Client: The target is a glycosyltransferase from Hirschia, possibly just one domain of it: MQSTLLIFAKPPRMGLAKTRLATAIGPTHAQRINRYCHSQTMQAARSSRWKSYLCIAPDKDIHAPTGNLWPSNFVRQAQGKGDLGQRLSLAFRSAPKGPVIVIGTDAPDICKSDIHFAFNSLKKHDAVFGPADDGGFWLFGASTQLRRQALHFNPVRWSSQYALDDMRQTLPNGTQTKLLHSLIDIDDLDSLKKWSANSKQ

The starting binder is: GPTEEEKAEARRKAQAVFDYYAATATEKELAEFYVFHSLAKIAIGEAKSPQELDDAVADLEKQIEDYIKAHQ

Structure prediction before any mutation:
Amino acid sequence: MQSTLLIFAKPPRMGLAKTRLATAIGPTHAQRINRYCHSQTMQAARSSRWKSYLCIAPDKDIHAPTGNLWPSNFVRQAQGKGDLGQRLSLAFRSAPKGPVIVIGTDAPDICKSDIHFAFNSLKKHDAVFGPADDGGFWLFGASTQLRRQALHFNPVRWSSQYALDDMRQTLPNGTQTKLLHSLIDIDDLDSLKKWSANSKQ
Amino acid sequence: GPTEEEKAEARRKAQAVFDYYAATATEKELAEFYVFHSLAKIAIGEAKSPQELDDAVADLEKQIEDYIKAHQ
């Protein structure tokens, strides 16, 4: 059965991504950091052990040029409309048969072995989460079995310290969940400072 | 390219440079030093040779020293 990795991304355009970071440190440095986050994510996502898809927002940007930052062999598809929960629900419903994992592009310390371990954990668990330091998550995955159920991801307080906990609570009663190690999402000056100070690299 | 152990050592060196200057930094200096340190960590992660690792650490120190001198 095919393992599927979904990368939820926006094109890395100056002035449109990491706007809180750009306000604090200037648009040039914020863009350098954003491109690094994307580059590290794409490197981690390359494998023969799973099929990688770029799930792009907004839908109009599905063909955006990235100057080789996004691998040309990753199939691009639109995230669709709605809030993040609705877009995730559609992605998990429409993905190829098998286990599915979604990641973002904001945690530059992600590596290939994290994704491999996450897929392996879905052989024994219904769900897997990579917790972000800010109370969100850098990874969510669902086993083939869990995907047979309707996953709605509602209600979730997106962009808050409660996002992981809310997301877990949307899953069917009795879902067995594996938690991975924590990573830092870089979104603003405070998270950049935490990432700068993190020696666990 | 560099091994993960070589990159880890470079990160420790960059941290030591940051810590040395941060100990006496003003709030404004410290905010800039976090940016310089983050850029060094990026350069270390992207490094394709041991020389590029050494350069990343040296560049961090130079950026900090140049900033301090420019804002005396």
């Amino acid at each position: 059965m095919q393992s599927t990795l979904l990368i939820f991304a926006k094109p890395p355009r100056m002035g449109l991504a990491k706007t809180r970071l750009a306000t604090a440190i200037g648009p040039t440095h914020a863009q350098r950091i954003n491109r690094y986050c994307h580059s590290q994510t794409m490197q981690a996502a390359r494998s023969s052990r799973w099929k990688s898809y770029l799930c792009i927002a907004p839908d109009k940007d599905i063909h955006a040029p990235t100057g080789n930052l996004w691998p040309s062999n990753f199939v691009r598809q639109a995230q669709g409309k709605g809030d993040l929960g609705q877009r995730l629900s559609l992605a998990f419903r429409s993905a190829p048969k098998g286990p599915v994992i979604v990641i973002g592009t904001d945690a530059p310390d992600i590596c290939k072995s994290d994704i491999h371990f996450a897929f392996n954990s879905l052989k024994k668990h219904d769900a897997v989460f990579g917790p972000a330091d800010d109370g969100g998550f850098w990874l969510f995955g669902a086993s083939t079995q869990l995907r047979r159920q309707a996953l709605h991801f509602n209600p979730v307080r997106w962009s808050s310290q409660y996002a992981l906990d809310d997301m877990r609570q949307t899953l069917p009663n009795g879902t067995q969940t594996k938690l991975l190690h924590s990573l830092i999402d870089i979104d603003d000056l405070d998270s950049l400072k935490k990432w700068s100070a993190n020696s666990k690299q | 390219g560099p091994t993960e152990e070589e990159k880890a050592e470079a990160r420790r060196k960059a941290q030591a440079v940051f810590d040395y200057y941060a100990a006496t930094a003003t709030e404004k200096e410290l905010a800039e030093f976090y940016v310089f340190h983050s850029l060094a960590k990026i350069a270390i992660g992207e490094a394709k040779s041991p020389q590029e690792l050494d350069d990343a650490v040296a560049d961090l120190e130079k950026q900090i020293e140049d900033y301090i001198k420019a804002h005396q």

Consultant: Nothing here is measured; every structure and every effect on binding is a model's prediction.

Client: The binder's Lys41 hydrogen-bonds to the target's backbone at Trp195 and Asn198 and lies against Trp195 and Ser196. Is binding diminished in the K41T variant?

Consultant: Yes, predicted binding is greatly diminished, and no reliable placement emerges. Threonine is probably too short to reach those backbone groups.

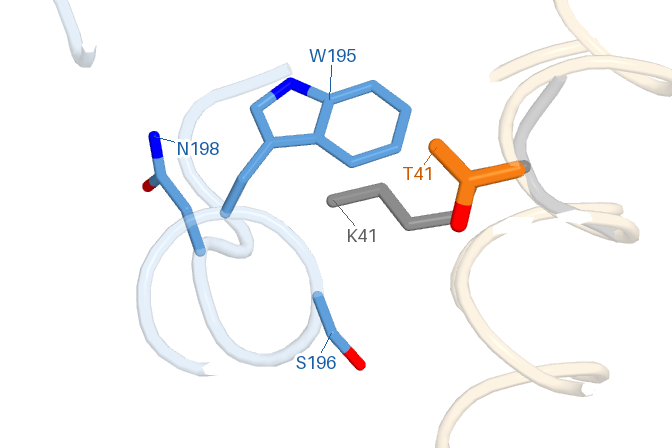
K41T, overlaid on the earlier pose, near target Trp195, Ser196 and Asn198, with the old side chain gray, the new orange and target residues blue. Only one of the repeated predictions is pictured each time, with dashes for its possible hydrogen bonds; the text goes by what most predictions agree on, which may be fewer bonds.

Client: Ile42 nestles against the target's Ile33, Tyr36 and Trp195. Might the I42T variant be expected to bind more poorly?

Consultant: Yes, far poorer binding is expected, with no dependable pose. A smaller, polar side chain likely suits this hydrophobic patch badly.

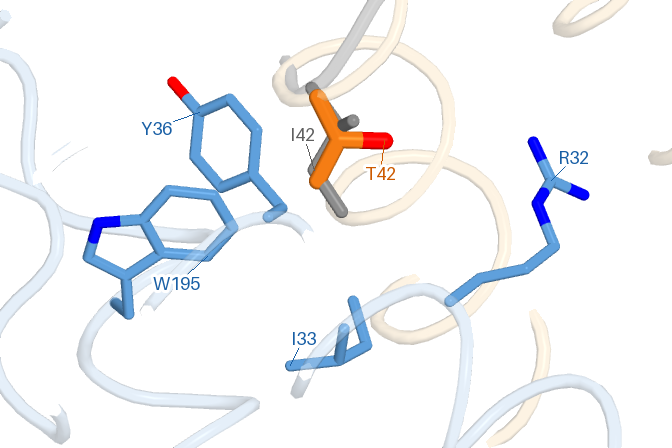
I42T with target Arg32, Ile33, Tyr36 and Trp195.

Client: Back at Lys41, with its hydrogen bonds to the target's backbone, does K41R make a better or a worse binder?

Consultant: A worse one, by prediction. Arginine keeps those bonds and also touches the target's Gln201, but the binder's His37 loses a hydrogen bond to Ser196. The bulkier tip may disturb its neighbours.

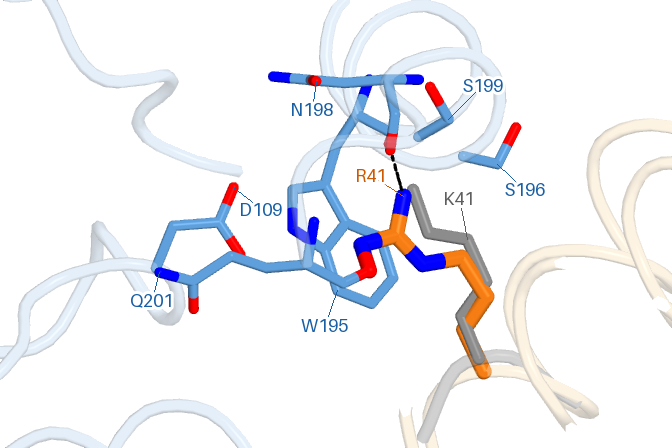
K41R with target Trp195, Ser196, Asn198 and Gln201.

Client: Glu46 forms a salt bridge with the target's Arg32 and rests on its Tyr36. Is binding worse or better with E46K?

Consultant: Worse, in the model. Lysine finds no lasting contact, and although the binder's Leu39 gains Arg32, its Lys41 stops packing against Trp195. Trading attraction to Arg32 for repulsion is a plausible cause.

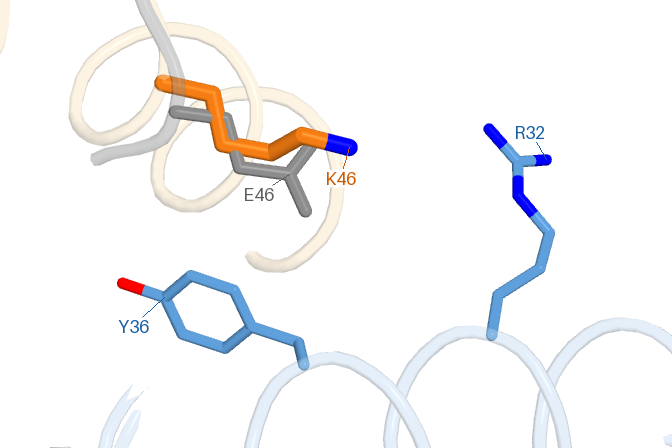
E46K with target Arg32 and Tyr36.

Client: Ala31 has no stable contact with the target. Up, down or flat: binding after A31S?

Consultant: Up, as computed, so this design becomes the incumbent. Serine only grazes the target's Leu189 and Lys193. A hydroxyl may suit the nearby lysine, but such faint contacts explain little.

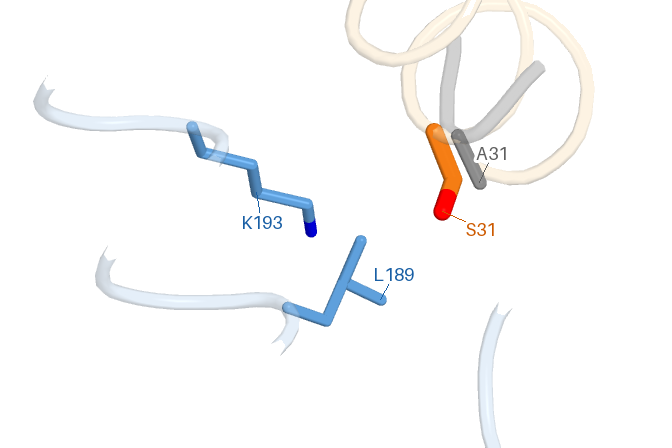
A31S with target Leu189 and Lys193.

Client: Gly45 just brushes the target's Tyr36. Is binding diminished in the G45Y variant?

Consultant: Yes, predicted binding falls below the incumbent's. Tyrosine lies against the target's Tyr36 and Gln40 and hydrogen-bonds to Gln40 and Gln43. However, the binder's Ile42 loses Trp195 and its Glu46 loses Tyr36, suggesting that the ring displaces more useful packing.

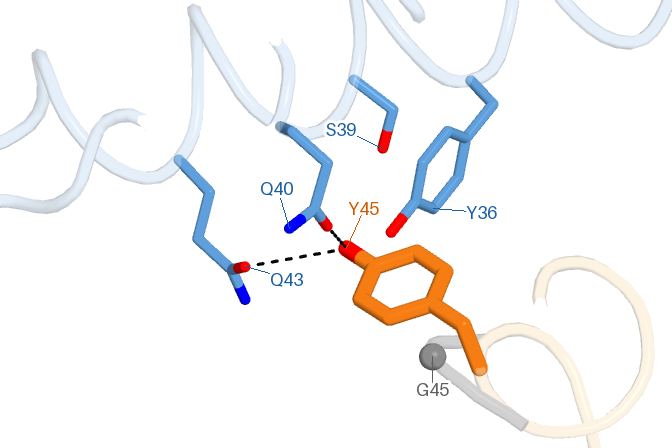
G45Y with target Tyr36, Gln40 and Gln43.

Client: Gln15, on the first helix, skims the target's Ser196. Might the Q15R variant be expected to bind more poorly?

Consultant: No, it should bind better, and Q15R joins A31S in the incumbent. Arginine's reach probably helps: it hydrogen-bonds to the backbone of the target's Ala197, though the binder's Lys41 gives up a backbone bond to Ser196.

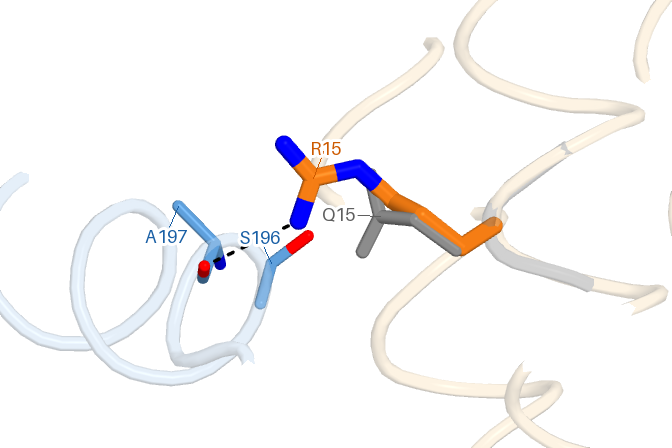
Q15R with target Ser196 and Ala197.

Client: The binder's Glu32 makes no consistent contact. Does E32W make a better or a worse binder?

Consultant: A better one, the model predicts, and it is carried forward. Tryptophan settles against the target's Ile25 and His29, presumably burying surface that glutamate leaves uncovered.

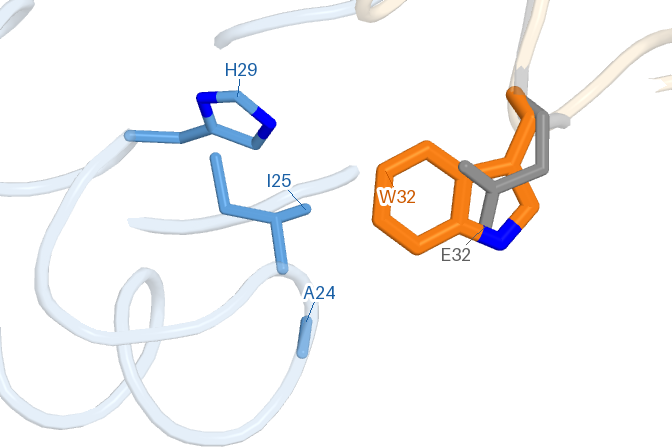
E32W with target Ala24, Ile25 and His29.

Client: His37 hydrogen-bonds to the target's Ser196, including its backbone. Is binding worse or better with H37L?

Consultant: Worse, by prediction. Leucine still touches Ser196, but its side chain cannot hydrogen-bond, which likely accounts for the decline.

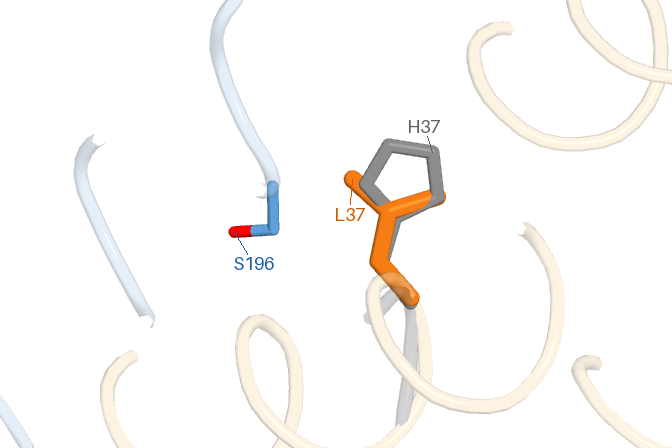
H37L with target Ser196.

Client: Ser38 sits against the target's Leu192 and Trp195. Up, down or flat: binding after S38E?

Consultant: Sharply down in the prediction, which yields no trustworthy pose. A longer, charged side chain probably fits poorly against those hydrophobic residues.

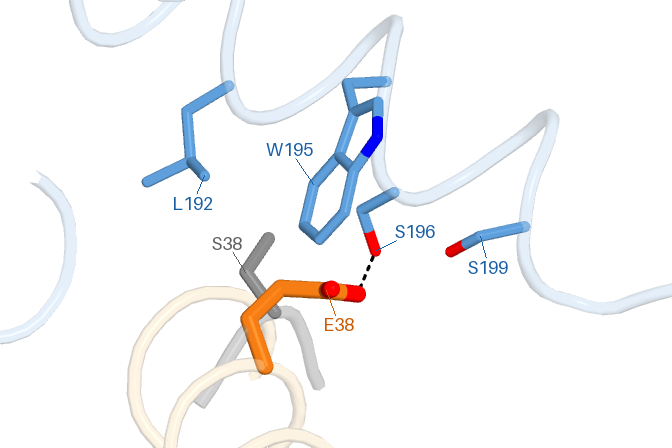
S38E with target Leu192, Trp195, Ser196 and Ser199.

Client: Returning to Glu46, which pairs with the target's Arg32 and touches its Tyr36, is binding diminished in the E46H variant?

Consultant: Yes, severely, as modelled. Histidine keeps Tyr36 but forfeits the salt bridge. That loss likely matters, though the contacts leave unclear why the penalty exceeds lysine's.

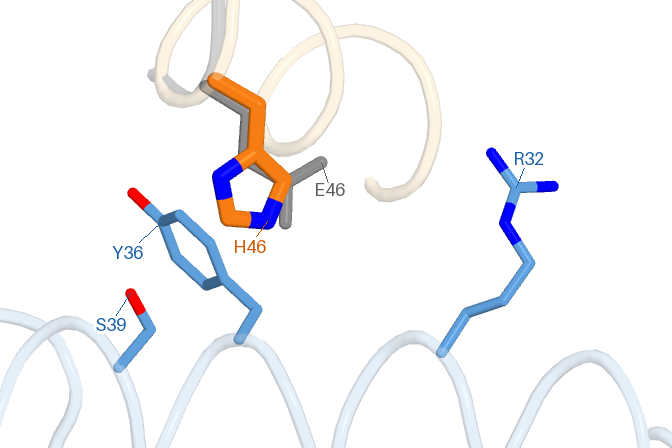
E46H with target Arg32, Tyr36 and Ser39.

Client: Leu39 lies against the target's His29 and Ile33. Might the L39N variant be expected to bind more poorly?

Consultant: Yes, much poorer binding is expected. Asparagine only brushes the target's His29 and Arg32, and the binder's Trp32 loses Ile25. New contacts elsewhere apparently cannot replace leucine's hydrophobic fit.

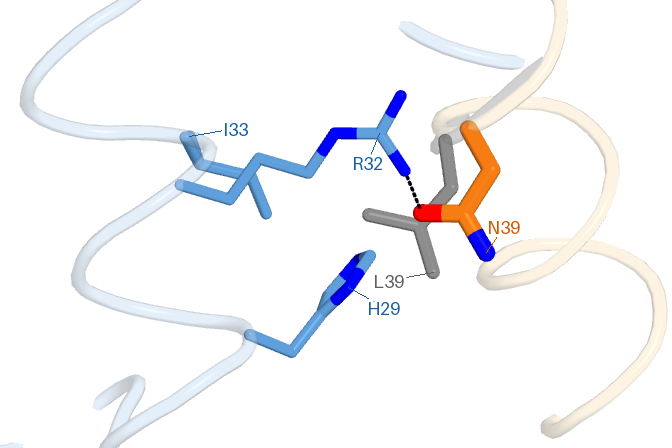
L39N with target His29, Arg32 and Ile33.

Client: Glu46 still holds the target's Arg32 and Tyr36 in the incumbent. Does E46A make a better or a worse binder?

Consultant: A worse one, as computed. Alanine scarcely reaches Tyr36 and cannot pair with Arg32. Every replacement tried here loses the salt bridge, pointing to the value of the negative charge.

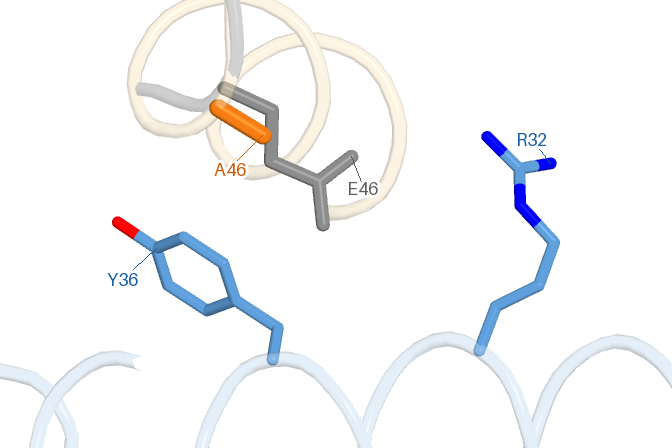
E46A with target Arg32 and Tyr36.

Client: Lys28 has no persistent contact with the target. Is binding worse or better with K28E?

Consultant: Better, by prediction, giving a new incumbent. Glutamate forms a salt bridge with the target's Lys193, and the pose moves. The binder's Ser31 now rests on Lys193, and its Trp32 on Leu189 and Lys193. Meanwhile its Tyr34 loses Lys193, Val35 loses Ile25, and His37 loses its bond to the Ser196 backbone. The charge pairing probably drives the gain, though repacking may contribute.

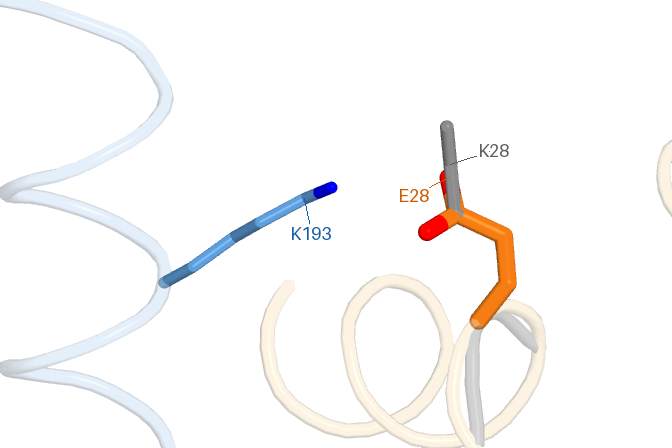
K28E with target Lys193, the old binder overlaid on the new pose.

Client: Leu39 still contacts the target's His29 and Ile33. Up, down or flat: binding after L39Y?

Consultant: Steeply down, in the model. Tyrosine hydrogen-bonds to the target's His29 and touches His29, Arg32 and Ile33, but the binder repositions. Its Glu28 and Ser31 lose Lys193, and its Trp32 loses Leu189. The ring seems too large for a site that leucine fits.

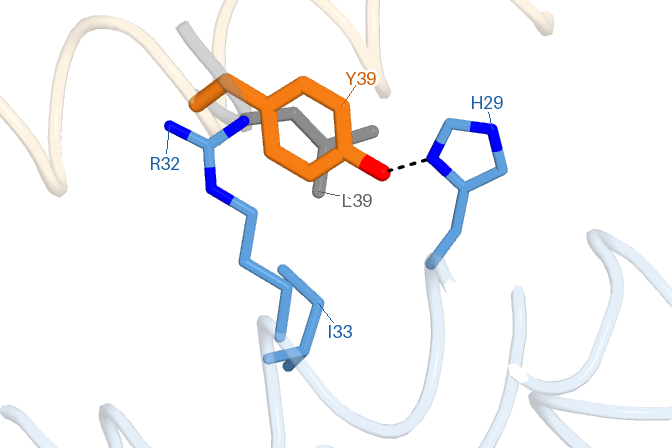
L39Y with target His29, Arg32 and Ile33.

Client: Asp59, on the third helix, has no regular contact with the target. Is binding diminished in the D59E variant?

Consultant: No, predicted binding is about the same, and the incumbent stays. Glutamate just reaches the target's His29, probably too lightly to matter.

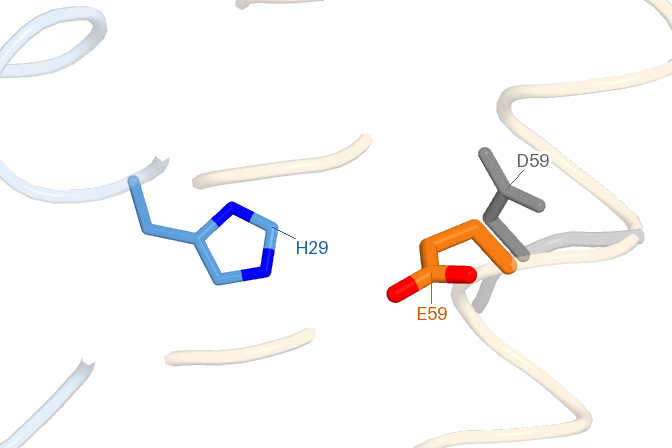
D59E with target His29.

Client: Which design comes out best overall?

Consultant: The one combining A31S, Q15R, E32W and K28E. It is predicted to bind far better than the starting binder, with a confidently modelled interface.

Its sequence is: GPTEEEKAEARRKARAVFDYYAATATEEELSWFYVFHSLAKIAIGEAKSPQELDDAVADLEKQIEDYIKAHQ

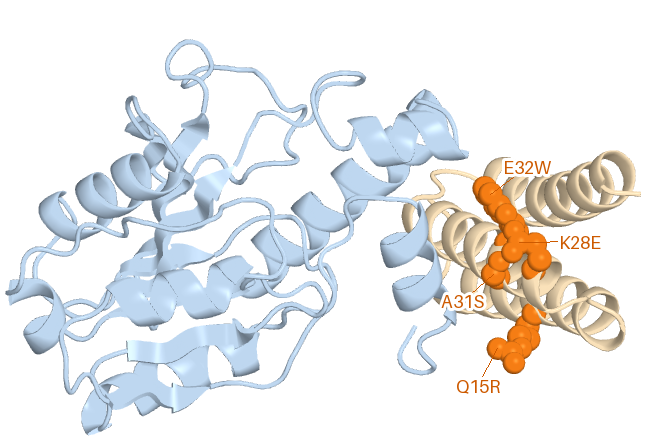
The final complex, with the target pale blue, the binder pale orange and the substituted side chains as orange spheres.

Client: What does this target want from a binder?

Consultant: The predictions favor an interface carried by the binder's second helix, with an acidic residue toward each end: Glu28 for the target's Lys193 and Glu46 for its Arg32. Between them they favor hydrophobic side chains, with Trp32 on the target's Ile25, Leu189 and Lys193, Leu39 on His29 and Ile33, and Ile42 on Arg32 and Tyr36. The binder's Tyr34 and Val35 add packing, though no substitution tests them.

Small serines suit binder positions 31 and 38, where they end up hydrogen-bonding to the target's Lys193 and Ser196. Lysine is preferred at 41, finally bonding to the backbone of the target's Gln201. Arg15 and His37 are each favored where tested, although neither holds a steady contact in the final pose.

The predictions argue against polar replacements at 39 and 42, glutamate at 38, threonine or arginine at 41, and losing the acid at 46. They also disfavor tyrosine at 39 or 45, where new contacts come at the expense of existing ones.